# A nanobody against the helices and loops of a bacterial ubiquitinyl hydrolase

The site on bacterial ubiquitinyl hydrolase 1 posed a problem of mixed chemistry. Its helices and adjoining loops set nonpolar side chains among glutamates and exposed backbone groups, so a binder had to cover greasy surface without leaving the polar neighbors stripped of water and unpaired.

Target sequence: MRLWHSELIPFLPKSQLLAQWRELNSIFKKQDQHILINYIYEYPKEDLYCYTALVLEEMRNRHINIRTIDKMEHYFENVQPSSIYEPFKQHHDIQYLTICYFNLLEKYIRGQKDFTSDQFENLKHFYEEKKEQLN

Starting nanobody: QLQLVESGGGLVQAGGSMRLSCAASGSTVPGRDGWHRQAPGKQRELVAAILFDRTSYDDSVKGRFTISRDNTKNTVYLQMNSLKVEDTAVYYCARRRVGYSGKIYWGQGTQVTVSS

Predicted starting complex, target first:
């Protein structure tokens, strides 16, 4: 269980995107405790709301049917859209982006079926451009 | 490239209503949509915002203005009711990108003039 770096959401294979939505719903229901995600509880709920919006907007852009948002609505009932635009800003840095990229590269190399060569090339191009800008 | 185009502005009497539209075209950029306004001699101010299914409003417009989004038309609306002379301004739609240092994409603006 992990949150992919927020800037990588548009580049996820479908299975990882759907798994991310499923894991977010588990967090909304159970407030899961896991070494890779526990940092999210140190941020305002607005950060997770913003992250969730990225996932849902990407699912919508891919015409993926979203059956229910009930758990999301309950979890965020007192959250207003705010000035948060970079969810988990300090944690989702260039080092985290790099970790996430290489985890996705491993999935591609191992032959994950829904990770096409075009999708991987888009991800690779984005990562290389982002590294250049930040170095 | 994301382009935002406002429409629906014009002249209206105080107490009246008006609906602004903001059509988005070009590449899909996820973010918070909002309406800002700039009155003569004043700074541009955010009056309403929407992110997915949550809305927020400036205190000066609460109960009178409603922001909404039609995803099938890729359009954001601002319904303005009970308009006052002080609502006179150029209204700009904007999308503030999530995850990219909060870059803001602006429309060109539409004039709303409220006469007494």
């Amino acid at each position: 269980m992990r949150l992919w770096h927020s800037e990588l959401i548009p580049f996820l294979p479908k299975s990882q995107l759907l798994a991310q939505w499923r894991e977010l719903n588990s967090i909304f229901k159970k407030q899961d405790q896991h070494i890779l995600i526990n940092y999210i509880y140190e941020y305002p709920k607005e950060d997770l709301y913003c992250y969730t919006a990225l996932v849902l907007e990407e699912m919508r852009n891919r015409h993926i049917n979203i059956r229910t948002i009930d758990k999301m609505e309950h979890y965020f009932e007192n959250v207003q859209p705010s000035s948060i635009y970079e969810p988990f800003k300090q944690h989702h840095d260039i080092q985290y982006l790099t970790i996430c990229y290489f985890n996705l590269l491993e999935k591609y190399i191992r032959g994950q079926k829904d990770f096409t060569s075009d999708q991987f090339e888009n991800l690779k191009h984005f990562y290389e451009e982002k590294k250049e800008q930040l170095n | 490239q994301l382009q935002l185009v406002e429409s629906g502005g014009g002249l209206v009497q105080a107490g009246g209503s008006m609906r602004l539209s903001c059509a988005a075209s070009g590449s899909t950029v996820p973010g918070r949509d909002g309406w800002h306004r700039q009155a003569p001699g004043k700074q541009r101010e955010l009056v309403a915002a929407i992110l997915f299914d949550r809305t927020s409003y400036d205190d000066s417009v609460k109960g009178r203005f409603t922001i909404s989004r039609d995803n099938t038309k890729n359009t954001v609306y601002l319904q303005m009711n009970s308009l006052k002379v002080e609502d006179t301004a150029v209204y700009y739609c904007a999308r503030r990108r999530v995850g990219y240092s909060g870059k803001i994409y602006w429309g060109q603006g539409t004039q709303v003039t409220v006469s007494s």

All structures and binding effects described here were computed, and only experiments could confirm them. Residues are numbered sequentially along each chain, not by an antibody convention.

At the start, the nanobody's CDR2 loop lay against target residues Tyr49, Ala53, Leu56 and Met72. CDR1 met the target's Leu54, Glu57 and Asn61, while CDR3 reached its Tyr85 loop and Glu7. Each mutant was made from, and compared with, the best design up to that point, called the baseline.

## CDR2 and the surface around target Tyr49

Mutating binder Phe52 to Leu was expected to enhance affinity. The phenylalanine had rested on target Leu56 and Met72; leucine kept both and added Tyr49, Thr52 and Ala53. A branched aliphatic side chain probably fitted this helical surface better than a flat ring. Nearby, binder Arg54 gained contact with target Glu77 and lost its packing against Phe76. Leu52 entered the baseline.

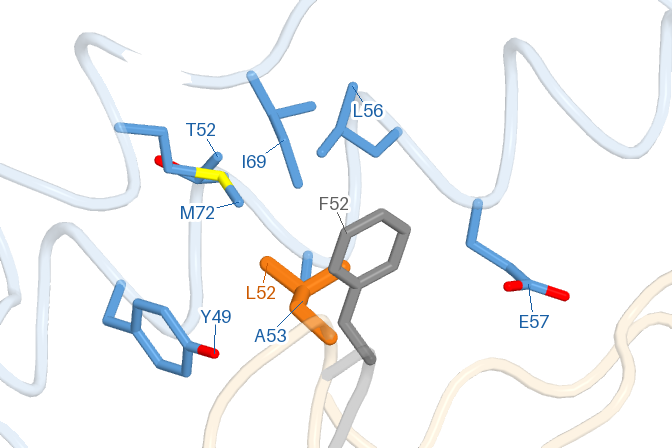
Binder Phe52 to Leu near target Tyr49, Ala53, Leu56 and Met72, with the old side chain gray, the new one orange and target residues blue. Dashes in these pictures mark polar contacts in a single prediction; the text follows the consensus of the predictions, so the two can differ.

The binder mutant Arg54 to His was expected to be a much weaker binder. Arginine had lain against target Tyr49, Glu77 and Pro81 and hydrogen-bonded to the backbone of Glu77 and Val79. The mutant could not be placed reliably, perhaps because histidine was too short to reach those backbone groups.

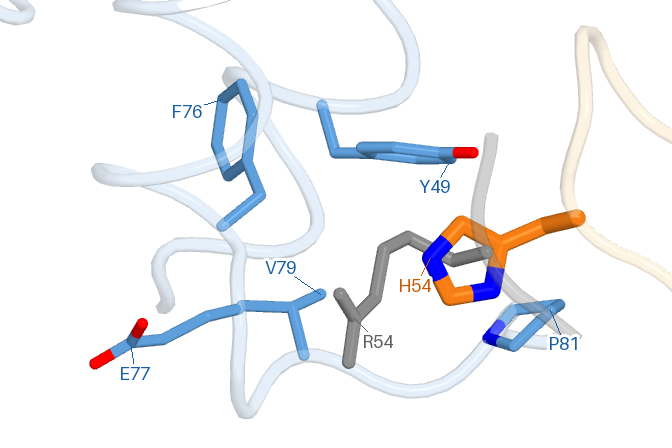
Binder Arg54 to His beside target Tyr49, Glu77, Val79 and Pro81.

Pairing Leu52 to Val with Arg54 to His in the binder was expected to reduce affinity greatly. No dependable complex emerged. Valine offered less reach toward the target's helices, but its effect could not be separated from that of histidine, which had already been damaging alone.

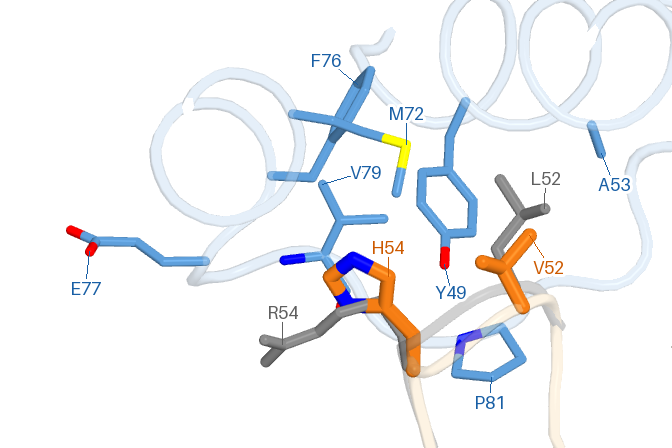
Binder Leu52 to Val and Arg54 to His, laid onto the earlier pose, with target Tyr49, Ala53, Met72 and Glu77.

With Arg54 to Tyr, the nanobody was expected to be a far weaker binder. Its position on the target became uncertain. Although longer than histidine, tyrosine presumably could not replace the flexible, charged hydrogen-bond donor that had engaged the target's backbone.

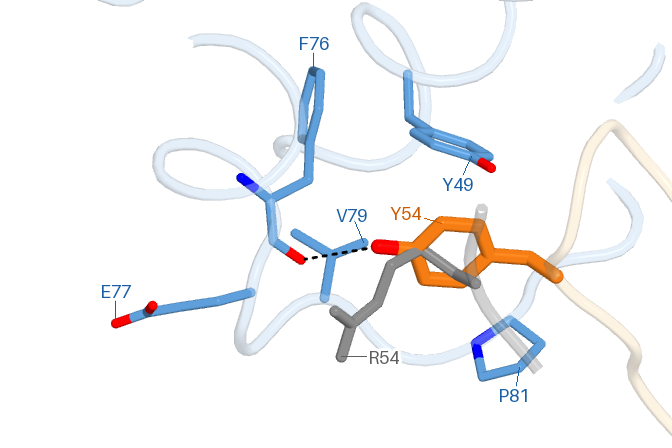
Binder Arg54 to Tyr among target Tyr49, Phe76, Glu77 and Val79.

## CDR3, CDR1 and the margins of the site

Binder Gly99 to Ala was expected to enhance affinity greatly. The backbone-to-backbone hydrogen bond with target Tyr85 persisted, and the gains appeared elsewhere: binder Leu51 met target Cys50, binder Val98 met target Pro87, and binder Tyr100 bonded to the backbone of target Glu7. Alanine allows fewer conformations than glycine and may have steadied CDR3. Ala99 was carried forward.

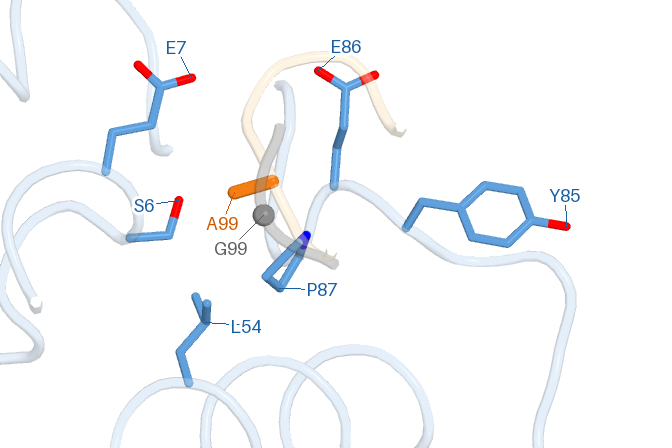
Binder Gly99 to Ala with target Glu7, Leu54, Tyr85 and Pro87.

A much weaker binder was expected when Thr28 to Leu was combined with Tyr100 to Asp. Binder Thr28 had packed and hydrogen-bonded with target Asn61, while binder Tyr100 had bonded to target Glu7 and leaned on both Glu7 and Phe126. Neither replacement held a lasting contact, and the nanobody shifted. Aspartate may have been repelled by the glutamate, although neither mutation was tested alone.

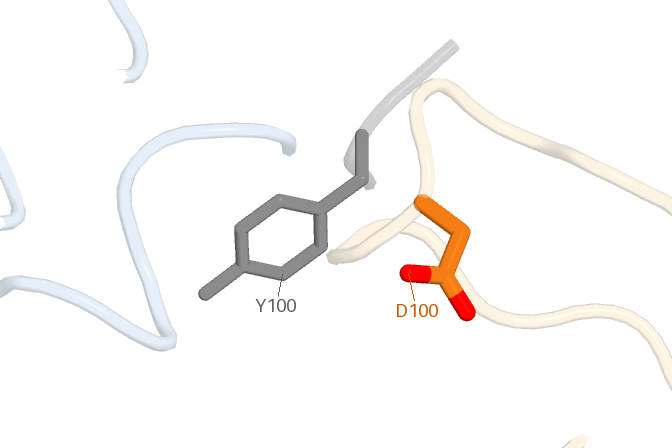
Binder Tyr100 to Asp, with the old binder laid onto the new pose.

The binder's charge reversal Asp33 to Lys was expected to reduce affinity sharply. The aspartate had made no persistent contact with the target, and the mutant had no trustworthy binding position, so contacts did not explain the loss.

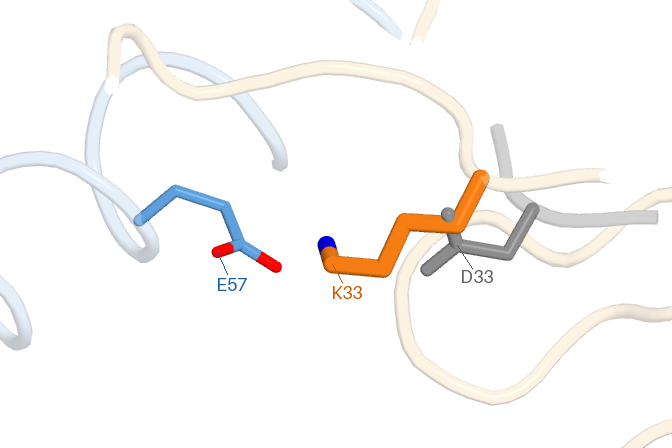
Binder Asp33 to Lys, shown with target Glu57.

Together, the nanobody mutations Thr55 to Ala and Gly102 to Lys were expected to give a far weaker binder. Thr55 had only grazed target Gln80 and Pro81, as Gly102 had target Tyr85 and Glu86. The mutant could not be positioned with confidence. Such faint contacts offered little explanation, though either change might have altered a loop's shape.

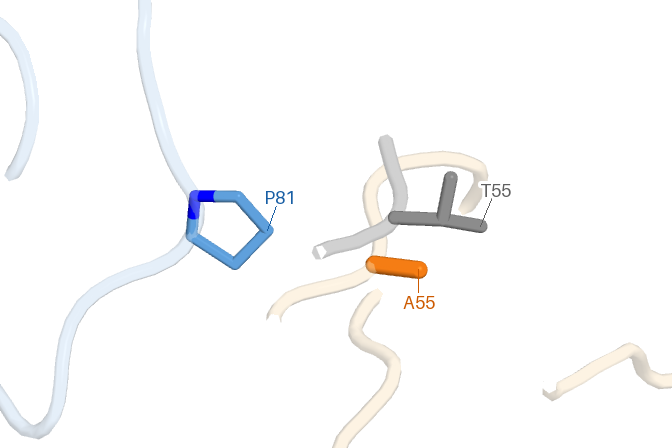
Binder Thr55 to Ala next to target Pro81.

The nanobody carrying Pro30 to Ala and Val98 to Leu was expected to be a stronger binder. Ala30 kept the proline's contact with target Glu57 but gave up target Leu54. Leu98, like valine, covered target Cys50 and Leu54, and it exchanged Pro87 for Ala53 and Tyr85. The longer side chain may have filled this nonpolar patch better, but the credit belonged to the pair, and both joined the baseline.

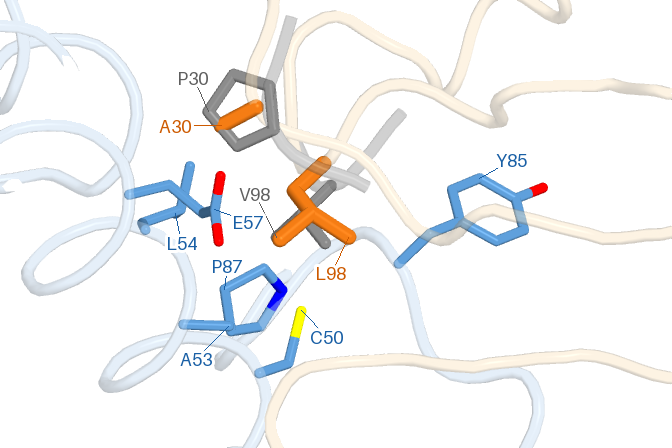
Binder Pro30 to Ala and Val98 to Leu with target Cys50, Ala53, Leu54, Glu57 and Tyr85.

Changing binder Arg32 to Gln and Ala99 to Gln was expected to reduce affinity substantially. Arg32 had only brushed target Ser82 and Ser83, whereas Gln32 packed against target Pro81 and bonded to its backbone. Gln99 reached target Leu54 and the Ser6 backbone but lost the backbone bond to Tyr85. Binder Leu98 also left target Tyr85, and binder Tyr100 lost its hydrogen bonds to target Glu7. The new contacts apparently did not repay the disturbance of CDR3.

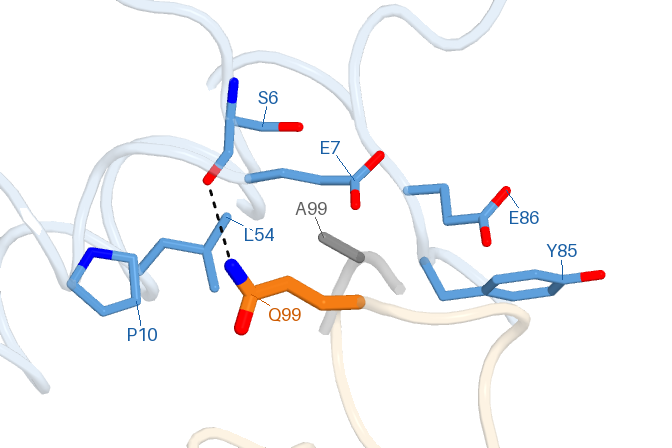
Binder Ala99 to Gln among target Ser6, Glu7, Leu54 and Tyr85.

## The target's Tyr49 face and neighboring loop

On the updated baseline, binder Arg54 to Tyr was again expected to reduce affinity greatly. Tyrosine lay against target Tyr49 and Pro81, but the arginine's contact with Glu77 and its hydrogen bonds to Tyr49 and the Phe76 backbone were gone. Binder Asp53 also lost its bonds to target Tyr49. Aromatic packing seemed a poor substitute for this polar network.

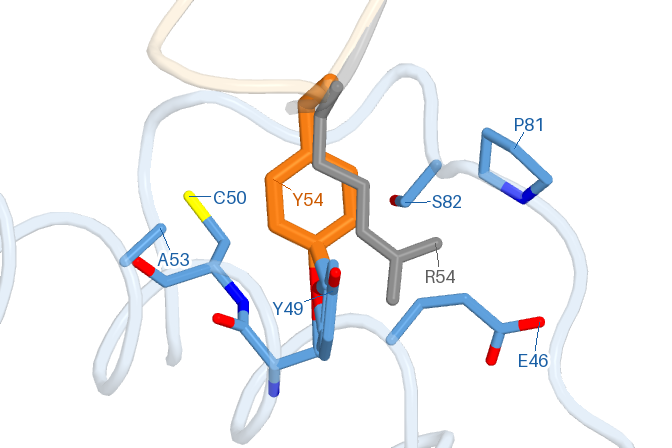
Binder Arg54 to Tyr, with the old binder laid onto the new pose, near target Tyr49, Cys50 and Pro81.

Arg54 to Trp was expected to make the nanobody a much weaker binder. No reliable arrangement replaced the arginine's contacts with target Tyr49, Phe76 and Glu77. Rings of increasing size had all fared badly, suggesting that bulk could not supply what arginine did.

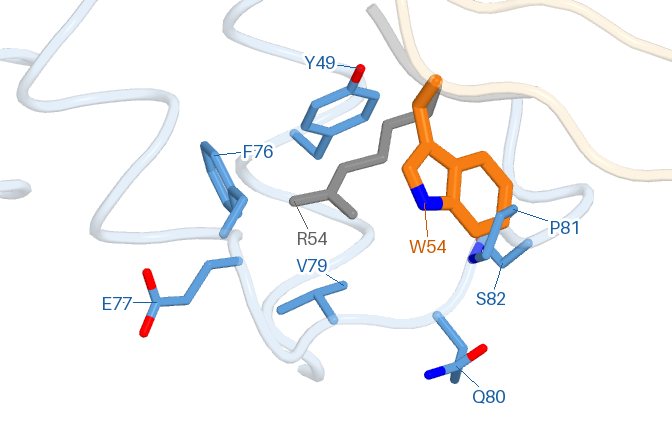
Binder Arg54 to Trp, laid onto the earlier pose, with target Tyr49, Phe76, Glu77 and Pro81.

Binder Leu52 to Ile with Thr55 to Val was expected to leave affinity about unchanged. Isoleucine retained target Ala53, Leu56 and Met72 and traded Tyr49 for Glu57, while valine lost the threonine's faint touch on target Pro81. The backbones of binder Asp53 and Arg54 released target Tyr49, but new bonds from binder Arg32 and Arg54 to the target's backbone may have compensated. The baseline was kept.

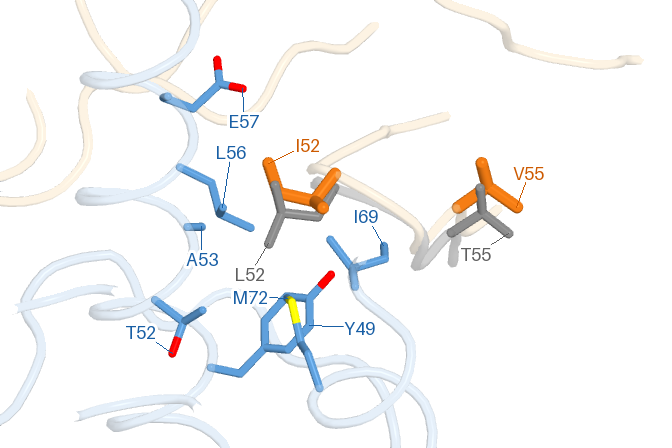
The binder mutant Leu52 to Ile and Thr55 to Val, with target Tyr49, Ala53, Leu56, Glu57 and Met72.

A large drop in affinity was expected from binder Leu51 to Tyr with Asp53 to Glu. Both original residues had hydrogen-bonded to target Tyr49, and Leu51 had also packed against Tyr49 and Ala53. The mutant gave no credible complex. Tyrosine may have crowded the helix, or glutamate may have brought negative charge nearer target Glu73.

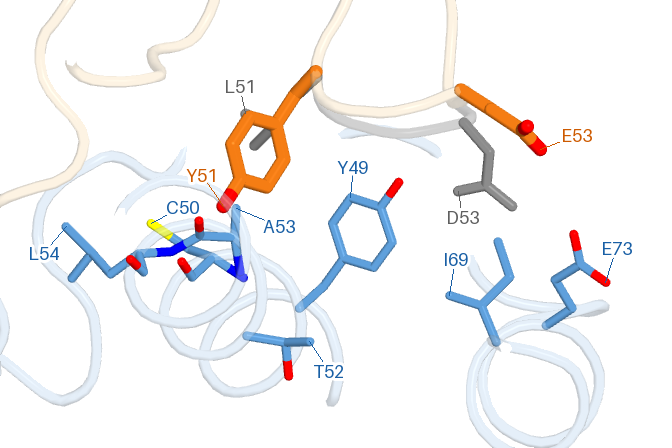
Binder Leu51 to Tyr and Asp53 to Glu, laid onto the earlier pose, with target Tyr49, Ala53 and Glu73.

The nanobody with Ser101 to Lys was expected to bind about as well as the baseline. Like serine, lysine merely skimmed target Tyr85 and Glu86, forming no salt bridge despite the opposite charge nearby. The mutation was not adopted.

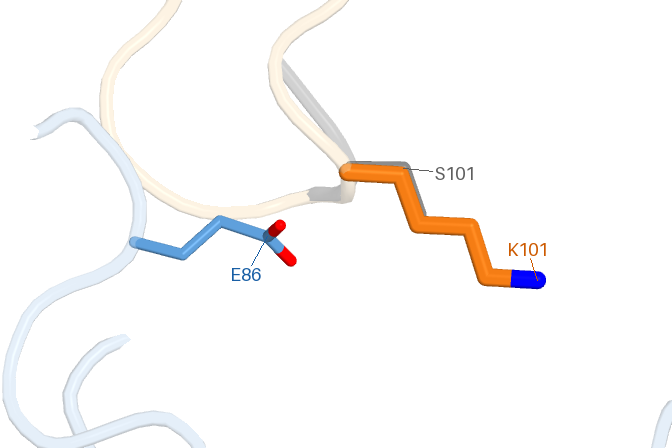
Binder Ser101 to Lys beside target Glu86.

## The interface as a whole

The best design combined Pro30 to Ala, Phe52 to Leu, Val98 to Leu and Gly99 to Ala, and was expected to be a much stronger binder than the starting nanobody. Its interface was predicted with confidence.

Final sequence: QLQLVESGGGLVQAGGSMRLSCAASGSTVAGRDGWHRQAPGKQRELVAAILLDRTSYDDSVKGRFTISRDNTKNTVYLQMNSLKVEDTAVYYCARRRLAYSGKIYWGQGTQVTVSS

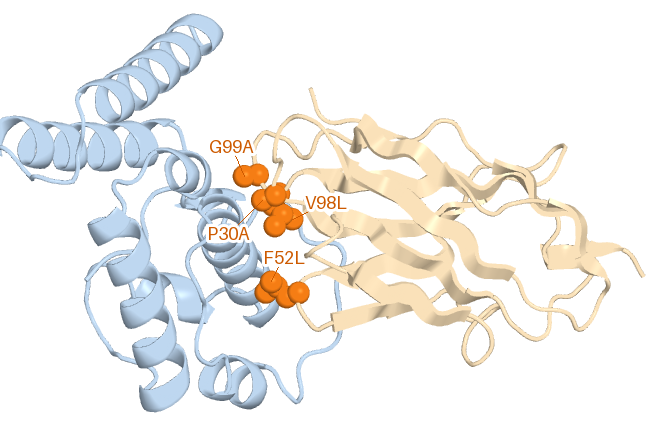
The final complex, with the target pale blue, the binder pale orange and side chains that differ from the start as orange spheres.

The predictions favored aliphatic side chains at binder positions 51, 52 and 98, covering the target's nonpolar surface from Tyr49 to Leu56, together with Met72. Beside that patch they favored keeping binder Asp53, bonded to target Tyr49, and especially Arg54, which reached the target's backbone. In CDR3 they preferred a small alanine at 99, preserving the backbone bond to target Tyr85, and retained Tyr100 against target Glu7 and Phe126.

They argued against aromatic rings at binder position 54 and lysine at 33. Tyrosine at 51, glutamine at 99 and aspartate at 100 were also suspect, although each was tried only in a double mutant. Added positive charge brought no predicted benefit on this glutamate-rich site; the expected gains came from modest changes in nonpolar shape and, probably, loop flexibility.